Mutating a nanobody against a putative quinol monooxygenase

A helical lysine, met by two nanobody aspartates at once, was the most distinctive residue of the site on this putative quinol monooxygenase from Clostridium.

Target sequence (possibly one domain of the protein): MAFIIVAQHELKNDKINDFIHSLKPLIDETRCSHEGCVNYELFQDLENPALITMIEEWKDQDALDKHMQSLLFKKTIAEFGEYLKAPVRINRYQRV

Starting nanobody: QVQLVESGGGSVQAGGSLRLSCAASGSTSSFYIAGWFRQAPGKEREGVAALASDDGSTYYADSVKGRFTVSLDNAKNTVYLQMNSLKPEDTALYYCAAFILTRGPSGSSILTFYWGQGTQVTVSA

Co-folded model of the target and the binder:
């Protein structure tokens, strides 16, 4: 069953653009090559520029698991500590 | 609640070794990616080493390759940093950081990022 991931990143003010740029290759690969990716988009909060949210849709858990096993995903998130000022908040949803 | 607790920091002379530990405590949790960052006074925090639990892939900063080794003990939910051939420029506050899988109410996996408090490493000339 398809589901939605919402991952909220609270960033250090001087690292916002660096974070966005660091995600570009992962976004491109995920949208183009990761099977079962229905959507994968990055959003900036209009009132808090340091709040950057990834909104994803996956066909099923197996698709998400394979995405998370990819080399580029692992490399990308291994660097997150340099950008974040707070823990990432991740929630899962299904359409009603 | 998951907590990351570092230990093993201290003072050592150049050429010496230290082993840092980072234990994850909490409910049914496991590391997905675990790693070490460091921050020297007046410098930005930098990545040191990281390990992916699923296939054991490791990532090292160029400045520590060949001298530092990251490893994971899944049974103890602990990630280690073995630091050999230490240099004065390795002096820093060392932080554990990890993405940790936890189990949600419906049995789904939830991935959450955590920082430790840091442990001081001081290397004398």
């Amino acid at each position: 069953m398809a589901f939605i991931i919402v991952a909220q990143h609270e960033l250090k003010n001087d690292k916002i653009n660096d974070f966005i740029h660091s995600l570009k290759p992962l976004i491109d690969e995920t949208r183009c090559s990761h099977e079962g990716c229905v959507n994968y988009e990055l959003f900036q909060d209009l009132e808090n520029p340091a709040l950057i949210t990834m909104i994803e849709e996956w066909k099923d858990q197996d698709a998400l698991d394979k995405h998370m096993q990819s080399l580029l995903f692992k490399k990308t998130i291994a660097e997150f500590g340099e950008y974040l000022k707070a823990p990432v908040r991740i929630n899962r949803y299904q359409r009603v | 609640q998951v907590q990351l607790v570092e230990s093993g920091g201290g003072s050592v002379q150049a050429g010496g070794s230290l082993r840092l530990s980072c234990a994850a405590s909490g409910s049914t949790s496991s590391f997905y990616i675990a790693g070490w960052f460091r921050q020297a006074p007046g410098k930005e925090r930098e990545g040191v080493a990281a390990l992916a639990s699923d296939d054991g892939s490791t990532y090292y900063a160029d400045s520590v390759k060949g001298r530092f080794t990251v490893s994971l003990d899944n049974a103890k939910n602990t990630v280690y940093l073995q630091m050999n051939s230490l240099k004065p420029e390795d002096t820093a506050l060392y932080y554990c950081a990890a993405f940790i899988l936890t189990r949600g109410p419906s049995g789904s996996s939830i991935l959450t990022f955590y920082w430790g408090q840091g442990t001081q490493v001081t290397v004398s000339a």

That lysine, target K74, lay on a helical stretch running from M68 to E82, near a strand spanning V88 to R92. Numbering is sequential along each chain and follows no antibody scheme. All structures and effects on binding were computed, not measured. Each mutant was built from, and compared with, the best nanobody so far, called the incumbent.

Mutant 1. S108->N and I110->V altered two CDR3 residues that only grazed target R92 and I90, respectively. The pair was predicted to stabilize the complex, and the mutant became the incumbent. N108 lay against target N91 and hydrogen-bonded to the backbone of R92, while V110 brushed P87, V88 and R89. The longer amide may have gripped the strand better, although neither mutation was tested alone.

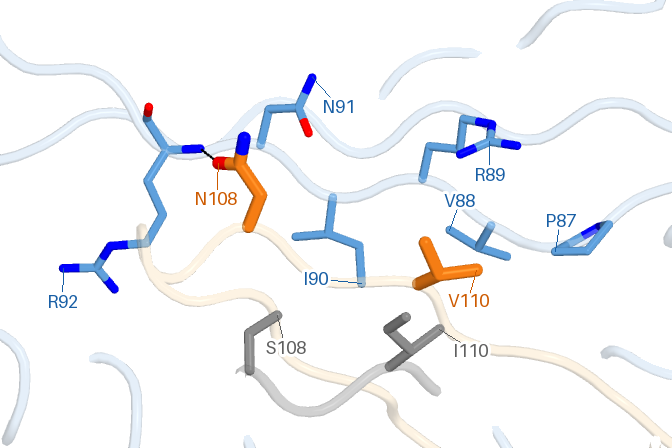
S108->N and I110->V beside target P87 to R92, with the old binder laid onto the new pose, old side chains gray, new ones orange and target residues blue. Here and below, any dashes link polar atoms that lie close in one sampled model; the text counts only contacts that most of the models share.

Mutant 2. Y32->V replaced a CDR1 tyrosine that hydrogen-bonded to the backbone of target M68 and touched F73 and I77. L111->R replaced a CDR3 leucine whose backbone paired with target V88. The calculation strongly disfavored the mutant and gave no reliable binding geometry. Either losing the tyrosine or bringing a charge to a nonpolar surface could have been responsible.

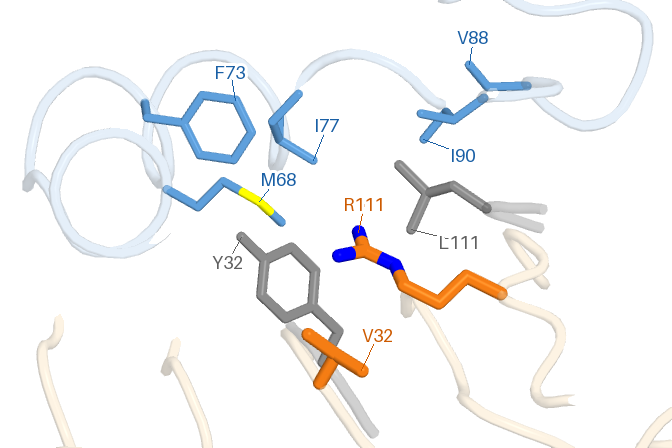
Y32->V and L111->R, laid onto the earlier pose, near target M68, F73, I77 and V88.

Mutant 3. F99->Y, S109->A and T112->S all fell in CDR3. F99 had rested against target I77, A78 and F80, S109 had paired with the backbone of I90, and T112 had grazed P87. The set was predicted to stabilize the complex greatly and was carried forward. Y99 hydrogen-bonded to the backbone of target A78 and G81 and touched both, along with F80. A109 kept its pairing and added side-chain contact with I90, S112 still grazed P87, and binder L111 settled against target I77 and V88. Both the new hydroxyl and the closer nonpolar fit were plausible contributors.

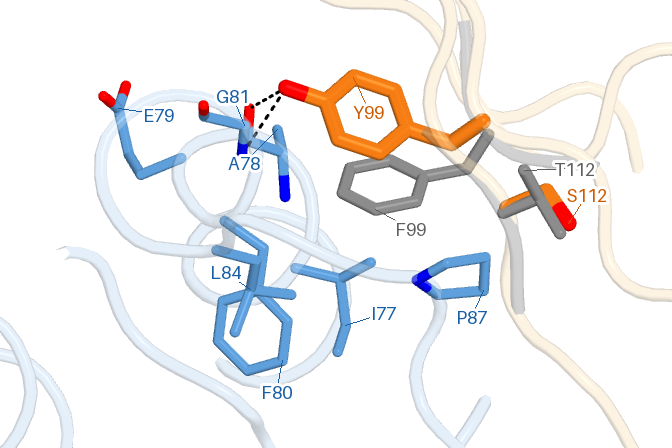
F99->Y and T112->S with target I77 to G81, L84 and P87.

Mutant 4. Y99->F removed only the hydroxyl bonded to target A78 and G81. This reversion was predicted to destabilize the complex severely. The ring still touched target I77 and F80, but the hydrogen bonds were gone. The hydroxyl therefore seemed central to the previous gain, probably by satisfying backbone carbonyls near the helix end.

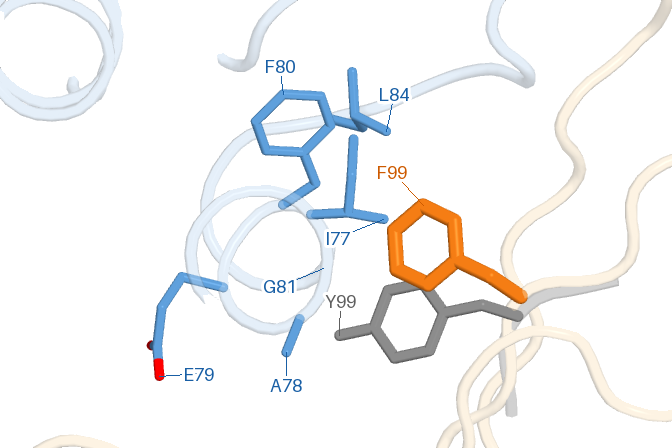
Y99->F beside target I77 to G81 and L84.

Mutant 5. L111->Q changed the leucine that touched target I77 and V88 and paired with the V88 backbone. The calculation weighed heavily against it, and no dependable pose emerged. Glutamine can make the same backbone bonds, so the likely fault was a polar amide on a hydrophobic patch.

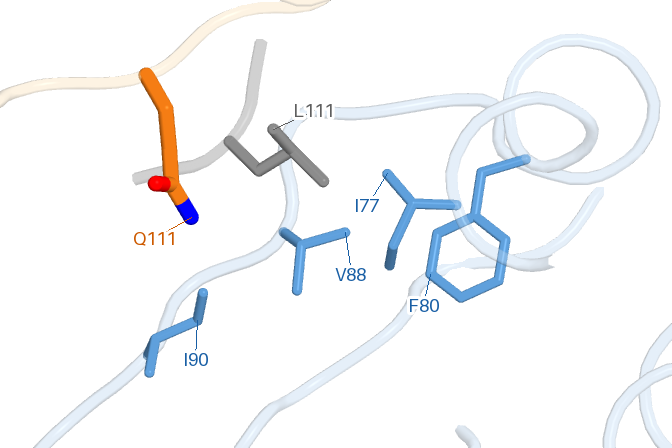
L111->Q, laid onto the earlier pose, near target I77, F80, V88 and I90.

Mutant 6. D54->L removed a CDR2 salt bridge to target K74, and Y99->G removed the side chain anchored at A78 and G81. A large destabilization was predicted. L54 merely brushed target Q69, G99 made no lasting contact, and binder I33 and L111 lost their hold on K74 and I77, respectively, although S112 gained P87. Since losing the tyrosine hydroxyl alone was costly, the value of the salt bridge remained unknown.

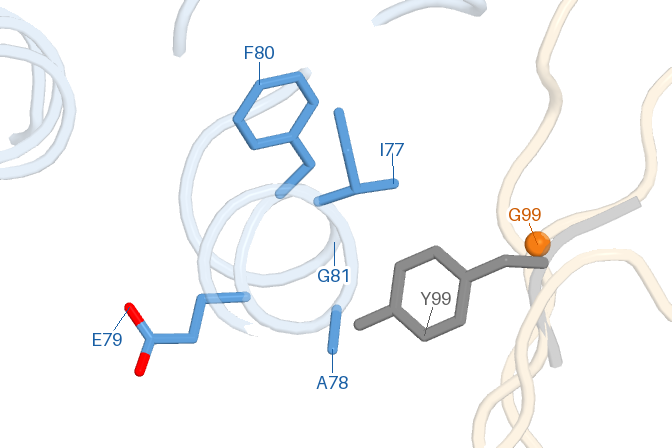
Y99->G beside target I77 to G81.

Mutant 7. S112->F enlarged a residue that had only skimmed target P87. Predicted stability was essentially unchanged, and the incumbent stayed. The ring lay against the proline, while binder L111 lost contact with target I77. The two effects may have cancelled, or neither mattered much.

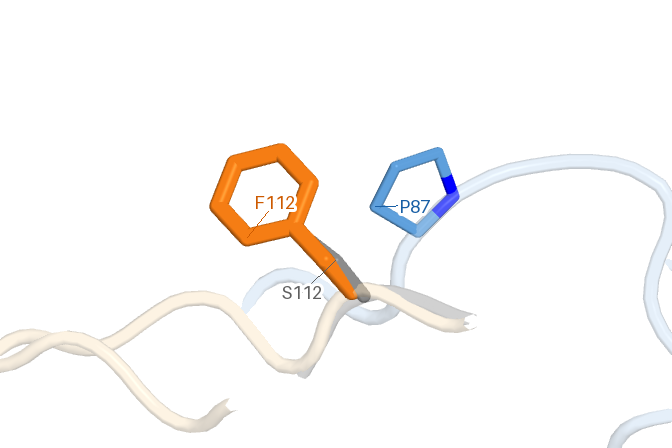
S112->F next to target P87.

Mutant 8. Y32->L and Y59->H replaced tyrosines in CDR1 and CDR2 that touched target F73 and K75, respectively. The mutant was strongly disfavored by the calculation, which could not place it with confidence. Both smaller side chains may have covered the helix less well, but their effects could not be separated.

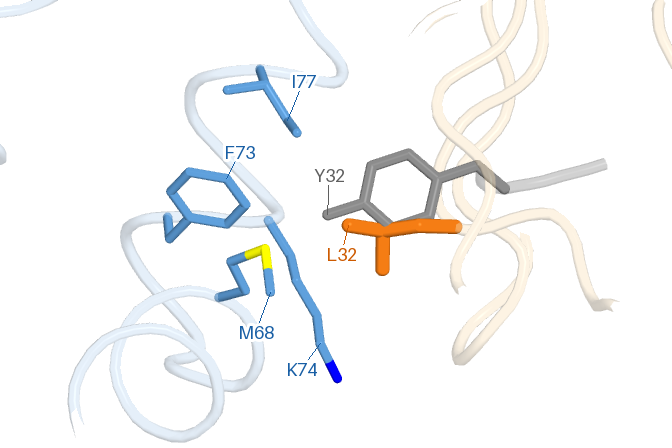
Y32->L near target M68, F73, K74 and I77.

Mutant 9. R103->W, S112->M and F113->L changed three CDR3 residues. The first two had grazed target M68 and P87, and F113 had leaned on L84. Together they were predicted to destabilize the complex sharply, leaving no trustworthy pose. Position 112 had already accepted bulk, which cast more suspicion on the other two mutations without settling the matter.

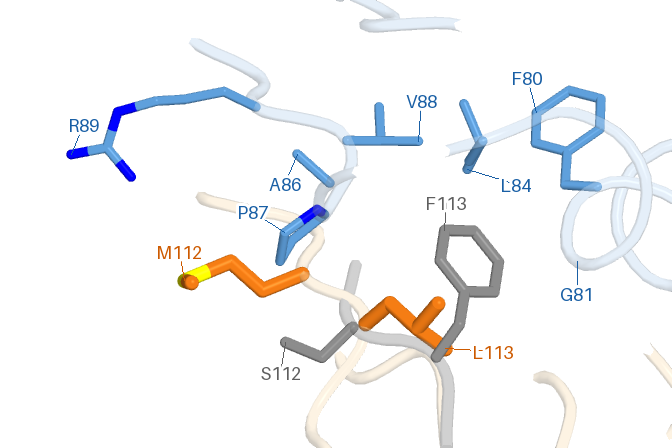
S112->M and F113->L near target F80, L84, P87 and V88.

Mutant 10. F113->I exchanged the ring touching target L84 for a branched aliphatic chain. The calculation favored it, making it the incumbent. I113 contacted target F80 instead, and framework F37 took up contact with G81, while binder Y99 lost its close fit to G81 and L111 its contact with I77. Isoleucine's particular shape may have suited the surface around F80; smaller size alone was a doubtful explanation, as leucine had been part of the disfavored mutant 9.

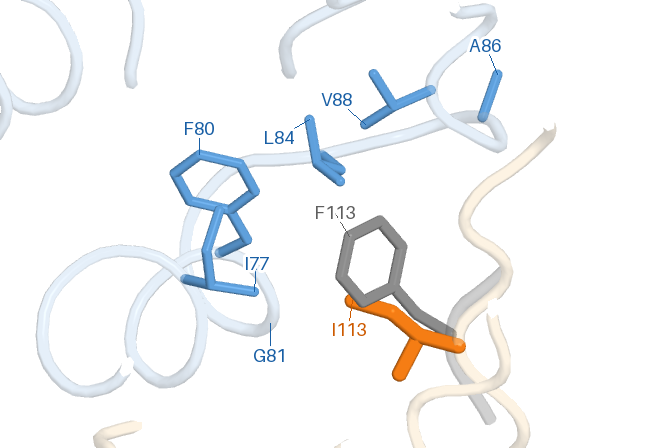
F113->I among target I77, F80, G81, L84 and V88.

Mutant 11. A52->V and D54->T altered CDR2 residues that met target K74 through nonpolar contact and a salt bridge, respectively. L111->F enlarged the leucine lying along target V88. The predicted complex was much less stable and had no well-defined arrangement. Crowding at either hydrophobic position, or the lost charge pair, could have explained this.

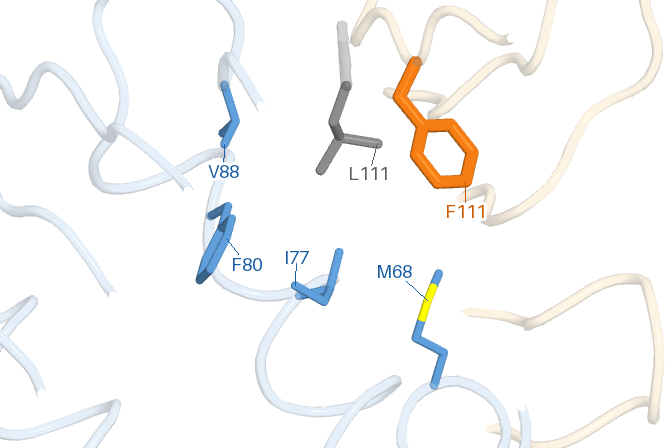
L111->F, laid onto the earlier pose, near target M68, I77, F80 and V88.

Mutant 12. S57->T added a methyl group to a CDR2 serine in glancing contact with target L71 and K74. It was disfavored by the calculation. T57 brushed only L71, a difference too small to explain the result.

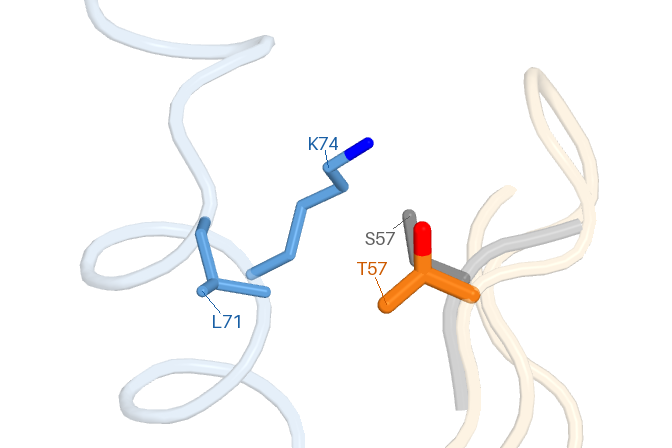
S57->T beside target L71 and K74.

Mutant 13. S53->L changed a CDR2 residue with no persistent target contact. It was predicted to stabilize the complex and was kept. L53 made no such contact either, so the interface offered no explanation. Leucine may have steadied the loop between binder A52 and D54.

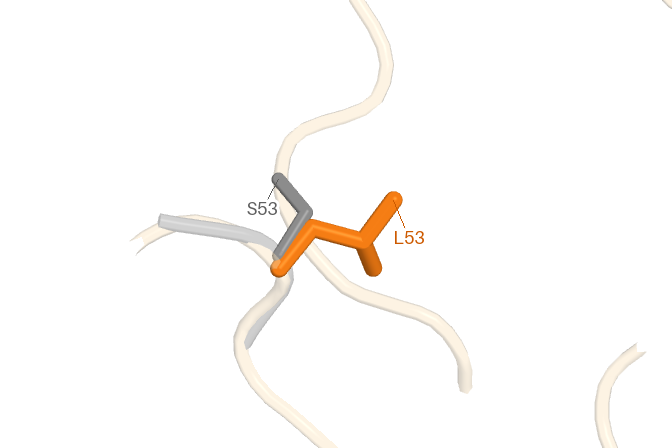
S53->L, with no target residue close enough to draw.

Mutant 14. V110->T and S112->T modified residues that both skimmed target P87, with V110 also near V88. The calculation was indifferent, and the incumbent remained. T110 kept the same light contacts and T112 sat more closely against P87, suggesting that these side chains were peripheral.

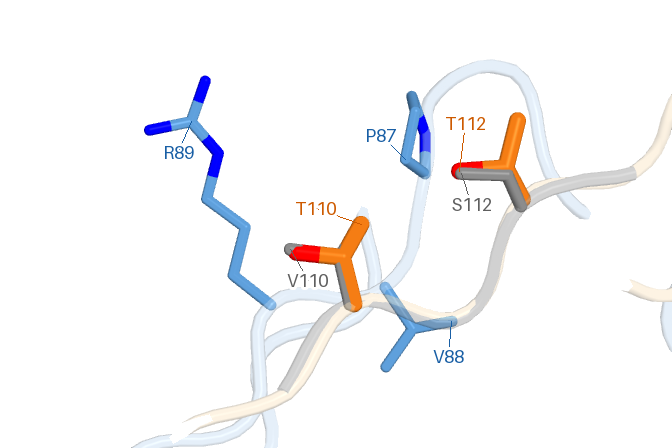
V110->T and S112->T beside target P87, V88 and R89.

Mutant 15. I33->M replaced a CDR1 residue touching target K74 and I77, and Y59->I replaced the tyrosine against K74 and K75. No appreciable change in stability was predicted, and neither was retained. Both new residues kept those partners, so nonpolar contact with the lysine stems apparently did not require a ring. Binder Y32 gained contact with target I77, while Y99 lost its hydrogen bond to G81 but kept the one to A78.

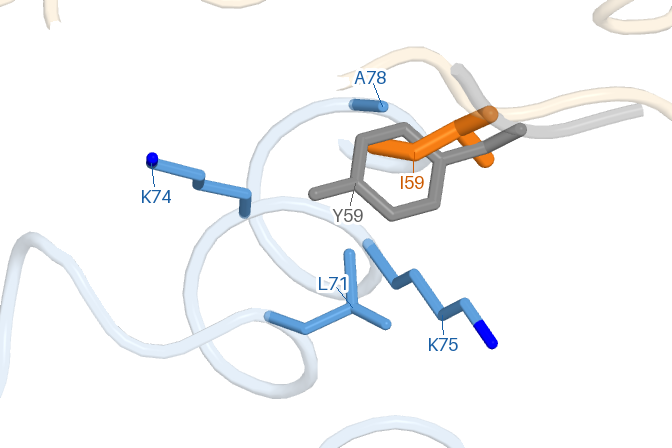
Y59->I near target L71, K74, K75 and A78.

Mutant 16. Y99->S shortened the residue that touched target I77 and A78 and bonded to the A78 and G81 backbone. A109->T enlarged the alanine paired with target I90. The calculation strongly disfavored the combination. T109 preserved its contacts, but S99 only grazed I77; elsewhere, binder F37 and N108 lost contact with target G81 and N91, and R45 approached the like-charged target K12. Serine's hydroxyl was probably too short-reaching to stand in for tyrosine's.

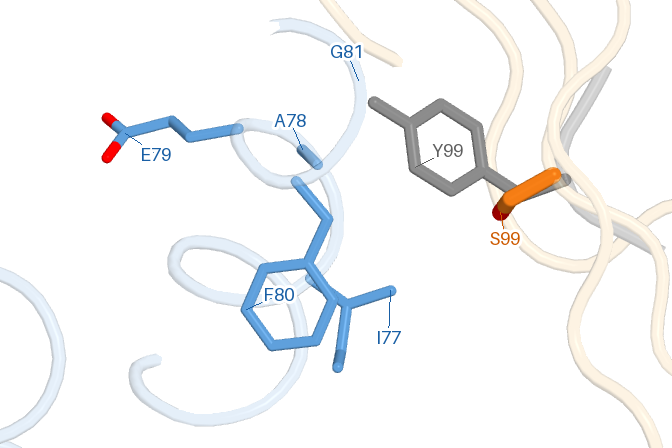
Y99->S beside target I77 to G81.

Mutant 17. Y99->L replaced the same anchoring tyrosine, and G107->W added bulk to a CDR3 position that had just grazed target R92. The pair was predicted to destabilize the complex greatly. W107 spread over target Q8, R89 and N91, and binder N108 gained backbone hydrogen bonds to the strand, but L99 touched only I77. The added contacts apparently could not repay the lost tyrosine bonds, though tryptophan may have carried its own cost.

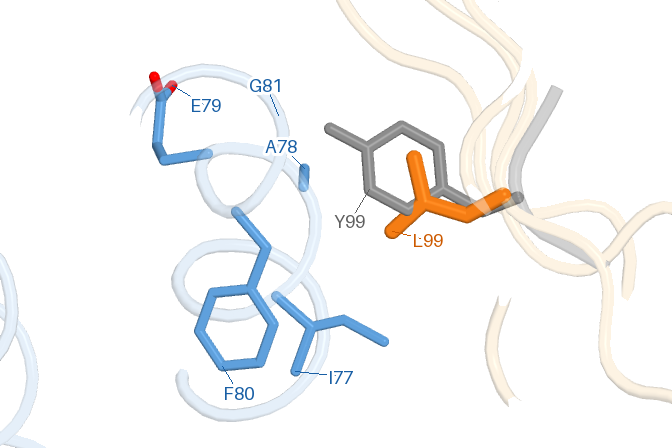
Y99->L beside target I77 to G81.

The best design was mutant 13, which carried S53->L, F99->Y, S108->N, S109->A, I110->V, T112->S and F113->I. The calculation greatly favored it over the start and modelled its interface with confidence.

Final nanobody: QVQLVESGGGSVQAGGSLRLSCAASGSTSSFYIAGWFRQAPGKEREGVAALALDDGSTYYADSVKGRFTVSLDNAKNTVYLQMNSLKPEDTALYYCAAYILTRGPSGNAVLSIYWGQGTQVTVSA

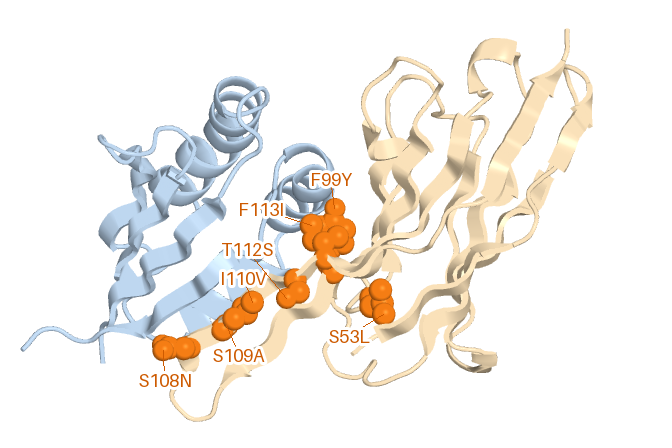
The final complex, with the target pale blue, the binder pale orange and side chains that differ from the start as orange spheres.

The predictions favored a binder that gripped both helix and strand. The clearest preference was tyrosine at binder position 99, able to cover target I77 and A78 and reach the backbone of A78 and G81. Leucine at 111 and isoleucine at 113 suited the hydrophobic surface of target V88 and F80. Binder A109 and L111 paired with the strand backbone, with N108 extending the hold to target R92. Binder Y32 and the A52, D54 and D55 cluster around target K74 appeared worth keeping, although none was tested alone, and framework F37, E44, G47 and W115 supplied further untested contacts. Leucine was preferred to serine at 53 for unclear reasons, while positions 33, 59, 110 and 112 tolerated some variation. The calculations argued against losing the tyrosine at 99, placing a polar side chain at 111, and putting threonine at 57.